Researcher: The target is translation initiation factor IF-1: MKDNVIVVEGEVIENLPNTLFKVKLFNSEKVILCYLSGKMRKNYIKILPGDKIRAEITPYDLNRGRIVYRI

The starting antibody Fv, numbered sequentially along each chain, is: VH: EVQLVQSGAEVKKPGSSVKVSCKASGGSFINTIISWVRQAPGQGLEWMGAILVKLEYANYAQKFQGRVTITADESTSTAYMELSSLRSEDTAVYYCARDEVKRDGLGYWGQGTLVTVSS VL: NFMLTQPHSVSESPGKTVTISCTRSSGSIGRRYVQWYQQRPGSAPTTVIYEDSKRFSGVPDRFSGSIDSSSNSASLTISGLKTEDEADYYCQSYGYPLFILVFGGGTKLTVL

Here is the predicted structure of the unmutated complex.
């Protein structure tokens, strides 16, 4: 199966329990729930409100994203 | 059946803007990606950008970044493409095309909208 | 950023087989799906092949798509060529990581 992810970018507006984040998408009023990729967790990347991030979204759950990069 | 119907042809002066509409019927509009593709006379297809309707999230080809705005209105099942600072080289047929979020390509195309930019 | 390169034109006789190539300039062709579109003069494009090799609804089985990883290319093959197949053909694939689409330059198919 080919890579079937949608990549979006946005700004972290709130940190939540269990290493979850609310992210407001750029040029949109939509907010999605994001979590850190395993790679970012292994490298102890801290995400704070105001950080701009890139996330992967599967077509099967458009309200959840996996943060793969801090811009 | 899925159908995309675009607004009519337009004649514009350089420096102005154009906004083309694309009304979808059939299927679920919210779960689609609407792409905009243009074709200048005698030339090939050129992708301009797309919108992921559910998230109101648009992405644009680098060439058009800053001049193009793509939006969608779920309540009317209509997507829009606005191109500003028009030049004669923007004369083209503008197509909207629909993909399912599950990525099976641009399966359905609108009939095209001719935009002519002349002084 | 990448390009998809197609021959400018191909021609072949009715009843024969033609193959149109689509070569990706960077990144693996096999990583992203390739689509093929047909455009007759004065008409909007229509989808022929999606997901590399699947025929869109209503497309005859004489149209087929394939991927060749060794040459980093996709191909559209039309067997039993008919005069109605005379059209422009475009390949299309996707960039990574953002959802961006890239079209090939197009190939004019002439059926002699």
């Amino acid at each position: 199966m080919k890579d079937n992810v949608i990549v979006v970018e946005g700004e972290v507006i709130e940190n939540l329990p269990n290493t979850l984040f609310k992210v407001k998408l750029f040029n949109s009023e939509k907010v999605i729930l994001c979590y850190l990729s395993g790679k970012m967790r292994k490298n102890y990347i801290k995400i704070l409100p105001g950080d701009k991030i890139r996330a992967e979204i599967t077509p099967y759950d458009l309200n959840r994203g996996r943060i793969v990069y801090r811009i | 059946e899925v159908q995309l119907v675009q607004s009519g042809a337009e004649v514009k002066k350089p420096g102005s803007s154009v906004k083309v509409s694309c009304k979808a019927s059939g299927g679920s509009f919210i779960n689609t990606i609407i792409s905009w593709v243009r074709q200048a006379p005698g030339q090939g297809l050129e992708w301009m950008g797309a919108i992921l309707v559910k998230l109101e999230y648009a992405n644009y080809a680098q060439k058009f970044q800053g001049r193009v705005t793509i939006t969608a209105d779920e309540s009317t099942s209509t997507a829009y493409m606005e191109l500003s600072s028009l030049r004669s080289e923007d004369t083209a047929v503008y197509y909207c095309a629909r993909d399912e979020v599950k990525r099976d390509g641009l399966g359905y195309w609108g009939q095209g909208t001719l935009v002519t930019v002349s002084s | 950023n990448f390009m998809l390169t197609q021959p400018h034109s191909v021609s072949e006789s009715p009843g024969k087989t033609v193959t149109i190539s689509c070569t990706r300039s960077s990144g693996s062709i096999g990583r992203r799906y390739v689509q093929w579109y047909q455009q007759r003069p004065g008409s909007a494009p229509t989808t022929v092949i999606y997901e590399d090799s699947k025929r869109f609804s209503g497309v005859p089985d004489r149209f087929s798509g394939s991927i060749d990883s060794s040459s980093n290319s996709a191909s559209l093959t039309i067997s039993g060529l008919k005069t109605e197949d005379e059209a422009d053909y475009y390949c299309q694939s996707y960039g990574y990581p953002l959802f961006i689409l890239v079209f090939g330059g197009g190939t004019k198919l002439t059926v002699l």

Modeller: All structures and binding changes here are computed predictions, not measurements.

Researcher: The first step makes light Y96N and P97S in CDR-L3. Tyr96 grazes target Asp3 and Glu56, and Pro97 rests against target Val7. Before I order the pair, does it hurt binding?

Modeller: No, it is predicted to help, and this variant becomes the incumbent, the design later edits build on. Asn96 brushes target Val5 and Val7, while Ser97 keeps the Val7 contact and hydrogen-bonds to its backbone. Elsewhere, heavy Leu55 reaches target Ile32, and light Arg31 gains a backbone-to-backbone hydrogen bond with target Asp3. Serine can donate hydrogen bonds where proline cannot, a plausible reason, though neither edit is isolated.

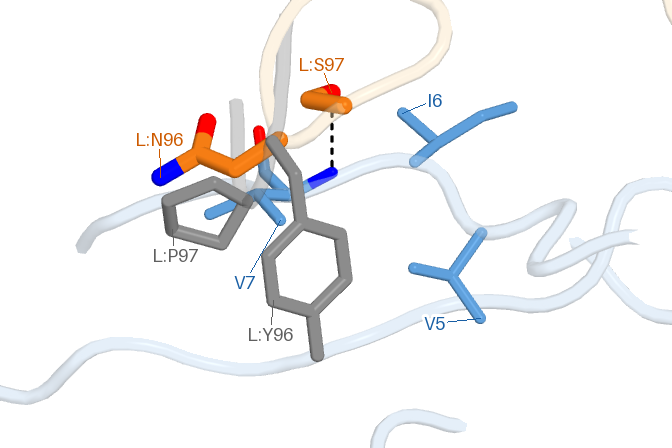
Light Y96N and P97S, with old side chains gray, new ones orange, and target Val5, Ile6 and Val7 blue. Only one of the repeated predictions is pictured each time, with dashes for its possible hydrogen bonds; the text goes by what most predictions agree on, which may be fewer bonds.

Researcher: Light Asp52 in CDR-L2 forms a salt bridge with target Lys2. True or false: D52E would boost affinity.

Modeller: False; predicted affinity stays level, and the incumbent stands. Glutamate keeps the bridge, so the extra length apparently adds nothing.

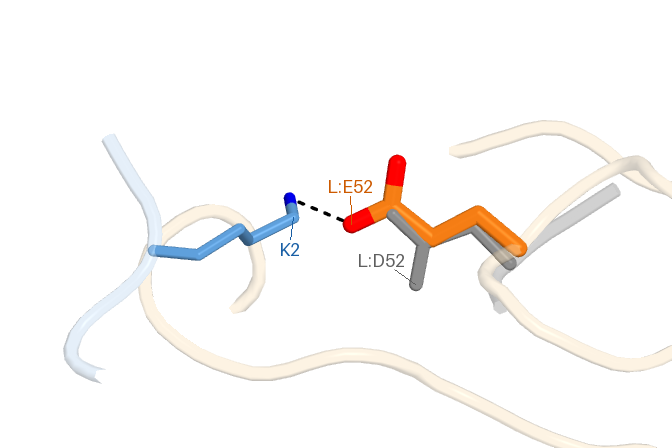
Light D52E beside target Lys2.

Researcher: Light Arg31 in CDR-L1 has that backbone bond to target Asp3. Rate R31Y as positive, negative or null for affinity.

Modeller: Null, the prediction says, so arginine stays. Tyrosine makes the same bond, probably because it needs only main-chain atoms.

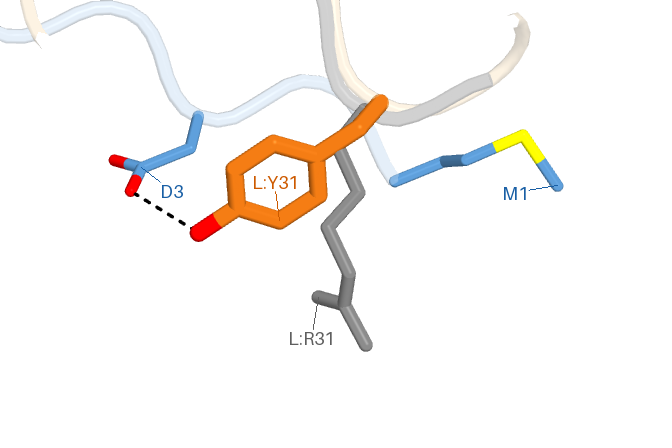
Light R31Y with target Met1 and Asp3.

Researcher: Heavy Lys54 in CDR-H2 lies against target Leu62. Does K54L retain, exceed or fall short of the incumbent's binding?

Modeller: It retains it, as modelled, and is not adopted. Leucine also meets Leu62, suggesting that lysine's hydrocarbon stem already does the job.

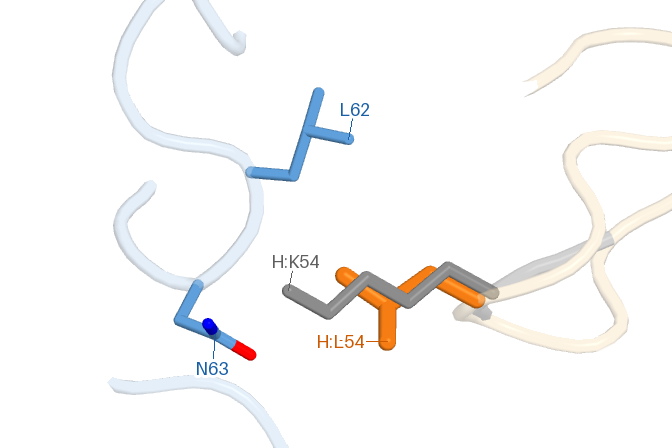
Heavy K54L near target Leu62 and Asn63.

Researcher: Heavy Asp104 in CDR-H3 only skims target Asn4. Good or bad for binding: D104N?

Modeller: Good, by prediction, and it joins the incumbent. Asparagine touches Asn4 just as lightly, so the contacts don't explain the gain. Shedding a negative charge may help.

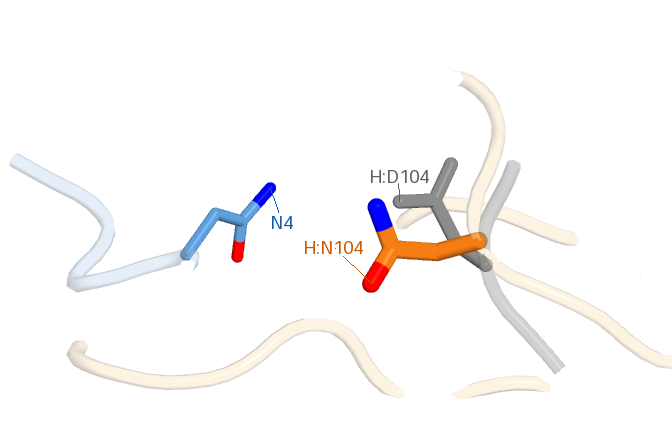
Heavy D104N beside target Asn4.

Researcher: Light Gly30 in CDR-L1 hydrogen-bonds through its backbone to target Lys2, and light Ser97 holds target Val7. Is the Fv a worse binder after G30K and S97R?

Modeller: Yes, it is predicted to bind worse, so both are dropped. Lys30 keeps its bond. Arg97 still touches Val7 but loses the hydrogen bond and sits near target Arg54, while light Phe99 loses contact with target Ile6. The missing bond and charge repulsion are plausible causes, though the pairing leaves the blame uncertain.

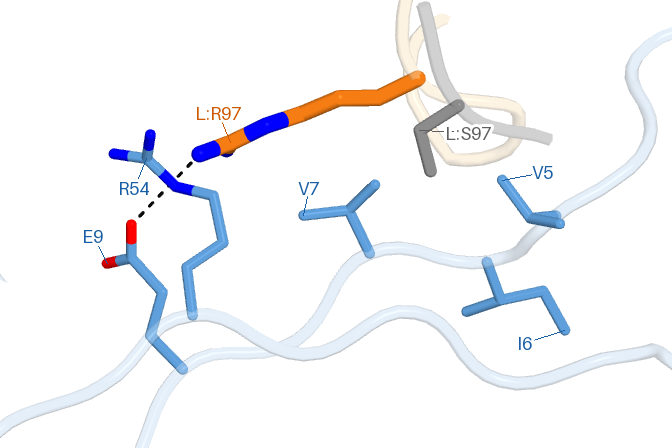
Light S97R with target Ile6, Val7, Glu9 and Arg54.

Researcher: Heavy Tyr57 in CDR-H2 nestles against target Val8 and Leu25 and hydrogen-bonds to the backbone of Glu9. Light Arg32 in CDR-L1 grips target Asp3 by packing, a salt bridge and a bond to its backbone. Before I order heavy Y57V with light R32H, do they hurt binding?

Modeller: No, they are computed to be essentially neutral, and the incumbent stays. Val57 keeps only Leu25, and His32 merely leans on Asp3. The contacts don't explain why these losses cost so little.

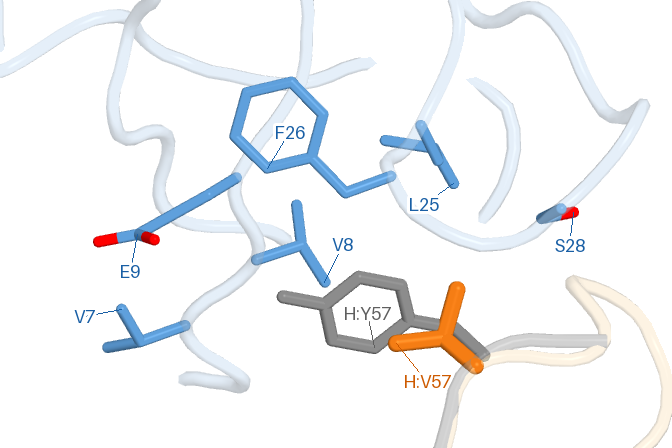
Heavy Y57V among target Val8, Glu9 and Leu25.

Researcher: Heavy Leu52 in CDR-H2 sits against target Ile6 and Leu62. True or false: L52D would boost affinity.

Modeller: False; predicted affinity falls sharply, and leucine stays. The complex has no reliable modelled arrangement, so new contacts cannot be assigned. Presumably this greasy patch cannot repay the cost of stripping water from a carboxylate.

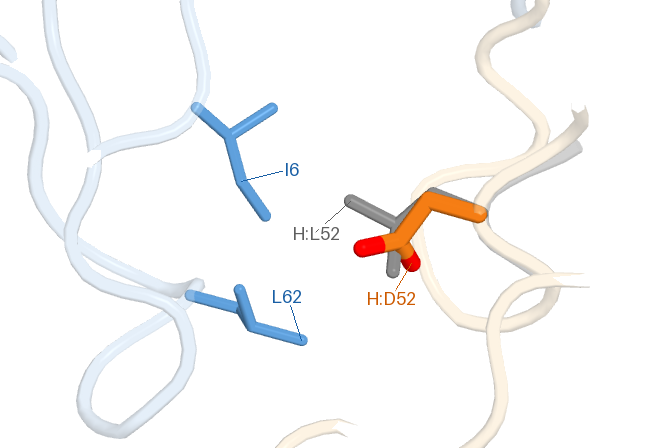
Heavy L52D with target Ile6 and Leu62.

Researcher: Back to light Gly30 and its backbone bond to target Lys2. Rate G30A as positive, negative or null.

Modeller: Most likely null for predicted affinity, so glycine remains. Alanine preserves the bond, and there seems to be room for its methyl group but no reward.

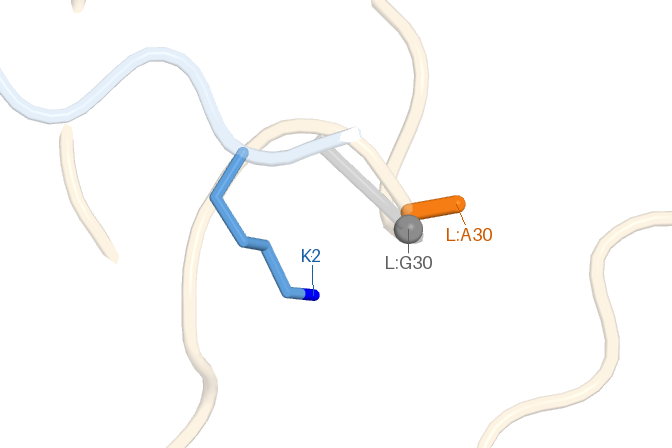
Light G30A beside target Lys2.

Researcher: Heavy Asn104 lightly touches target Asn4. Determine whether N104T retains, exceeds or falls short of the incumbent's binding.

Modeller: It is expected to retain it, and asparagine stays. Threonine makes similarly faint contact. Both are polar and uncharged, which fits the idea that aspartate's charge is the drawback.

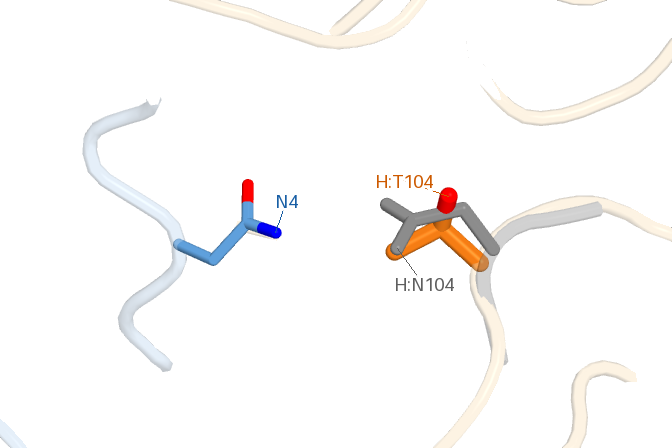
Heavy N104T near target Asn4.

Researcher: Light Arg32 clasps target Asp3, and light Asn96 brushes target Val5 and Val7. Good or bad for binding: R32K with N96Y?

Modeller: Neither, in the prediction, so the incumbent holds. Lysine, also positive, reproduces arginine's interactions with Asp3, and Tyr96 settles against Val7. Restoring tyrosine without evident cost hints that light Ser97 matters more in the first step, although R32K clouds the comparison.

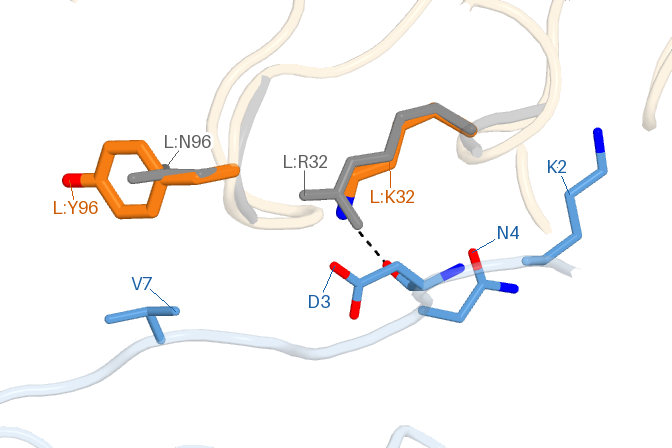
Light R32K and N96Y with target Lys2, Asp3, Asn4 and Val7.

Researcher: Light Phe99 in CDR-L3 presses on target Ile6. Is the Fv a worse binder after F99L?

Modeller: No, it is predicted to bind better, and this is the new incumbent. Leucine keeps the Ile6 contact, and heavy Lys102 in CDR-H3 gains one with target Pro59. A smaller hydrophobic side chain may let the surrounding loops seat more snugly.

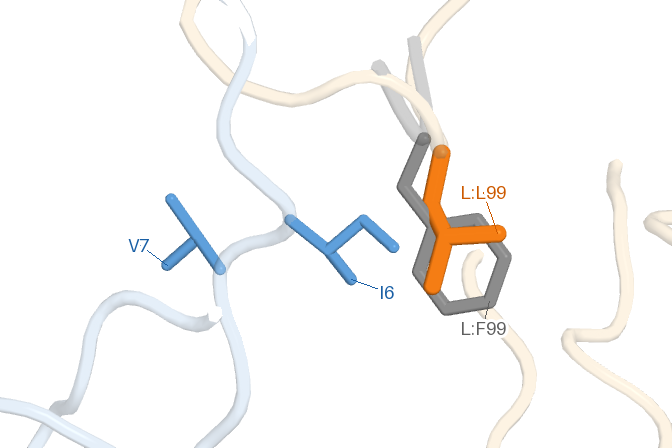
Light F99L beside target Ile6 and Val7.

Researcher: Light Ser97 touches target Val7 and bonds to its backbone. Before S97F goes on the order sheet, does it hurt binding?

Modeller: Yes, modelled binding suffers, so serine stays. Phenylalanine touches Val7 without the hydrogen bond, and heavy Asn104 loses a bond to target Asn4 that the incumbent now has. Proline, arginine and phenylalanine all miss the Val7 bond, suggesting that packing alone is a poor substitute.

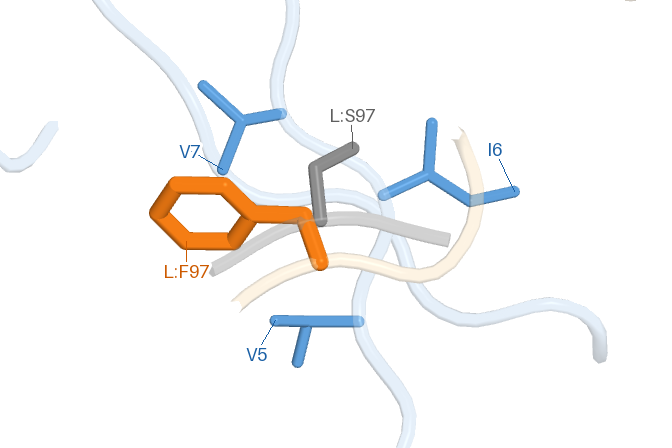
Light S97F with target Val5, Ile6 and Val7.

Researcher: Heavy Asn59 in CDR-H2 has no consistent target contact, while light Arg32 is salt-bridged to target Asp3. True or false: heavy N59M with light R32Y would boost affinity.

Modeller: False; computed affinity stays level, and neither is kept. Met59 finds no stable partner. Tyr32 gives up the bridge but touches and hydrogen-bonds to Asp3, which light Arg31 now also leans on. Heavy Lys102 loses target Pro59, and light Tyr33 loses target Asn4. As with histidine, the bridge from position 32 looks dispensable.

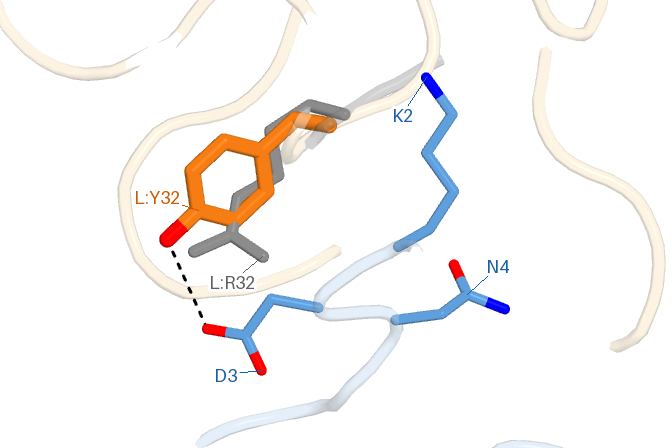
Light R32Y near target Lys2, Asp3 and Asn4.

Researcher: Heavy Ser28 in CDR-H1 makes no lasting target contact, and heavy Asn104 hydrogen-bonds to target Asn4. Rate S28N with N104Q as positive, negative or null.

Modeller: Null is the prediction, leaving the incumbent unchanged. Asn28 stays unengaged and Gln104 keeps the bond, while heavy Val101 and Lys102 lose target Leu62 and Pro59, respectively. Again, an uncharged polar residue seems to suffice at 104.

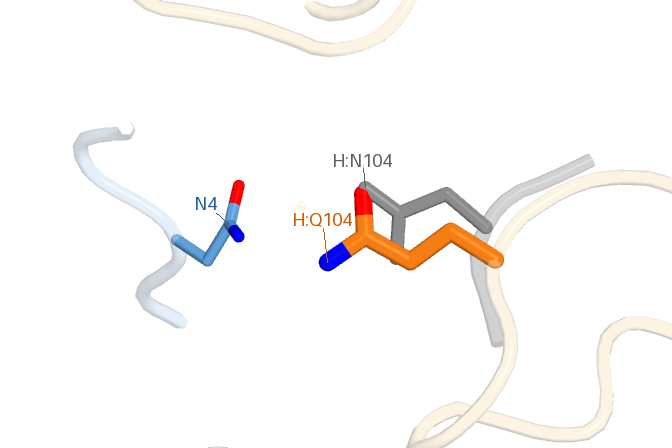
Heavy N104Q beside target Asn4.

Researcher: Which design comes out best overall?

Modeller: The one carrying heavy D104N and light Y96N, P97S and F99L, predicted to bind far better than the start, with a confidently modelled interface: VH: EVQLVQSGAEVKKPGSSVKVSCKASGGSFINTIISWVRQAPGQGLEWMGAILVKLEYANYAQKFQGRVTITADESTSTAYMELSSLRSEDTAVYYCARDEVKRNGLGYWGQGTLVTVSS VL: NFMLTQPHSVSESPGKTVTISCTRSSGSIGRRYVQWYQQRPGSAPTTVIYEDSKRFSGVPDRFSGSIDSSSNSASLTISGLKTEDEADYYCQSYGNSLLILVFGGGTKLTVL

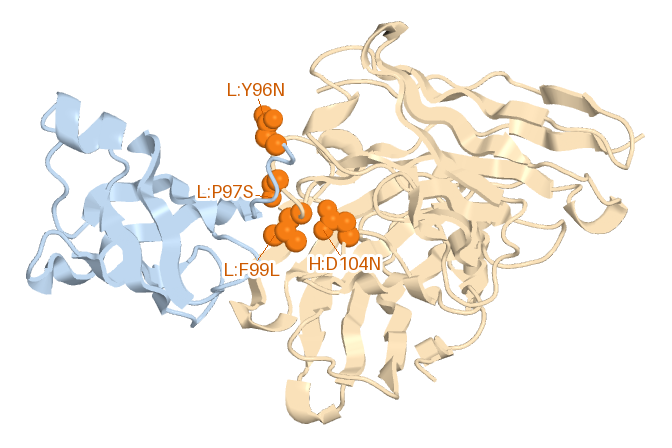
The whole final complex, with the target pale blue, the binder pale orange and side chains that differ from the start as orange spheres.

Researcher: What does this target want from a binder?

Modeller: The predictions favor hydrophobic cover for target Ile6, from leucines at heavy 52 and light 99, plus hydrogen bonds to the neighboring target backbone, from light Ser97 to Val7 and light Leu98 to Val5. Heavy 104, beside target Asn4, fares best uncharged and polar. Heavy Leu55 and Tyr57 cover the patch around target Leu25, and heavy Val101 and Lys102 cover target Pro59, Tyr60 and Leu62.

Light CDR-L1 and Asp52 hold target Lys2 and Asp3, and tolerate several substitutions that preserve contact. The predictions argue against aspartate at heavy 104, against bulky residues that forfeit the hydrogen bond at light 97, and above all against a negative charge at heavy 52.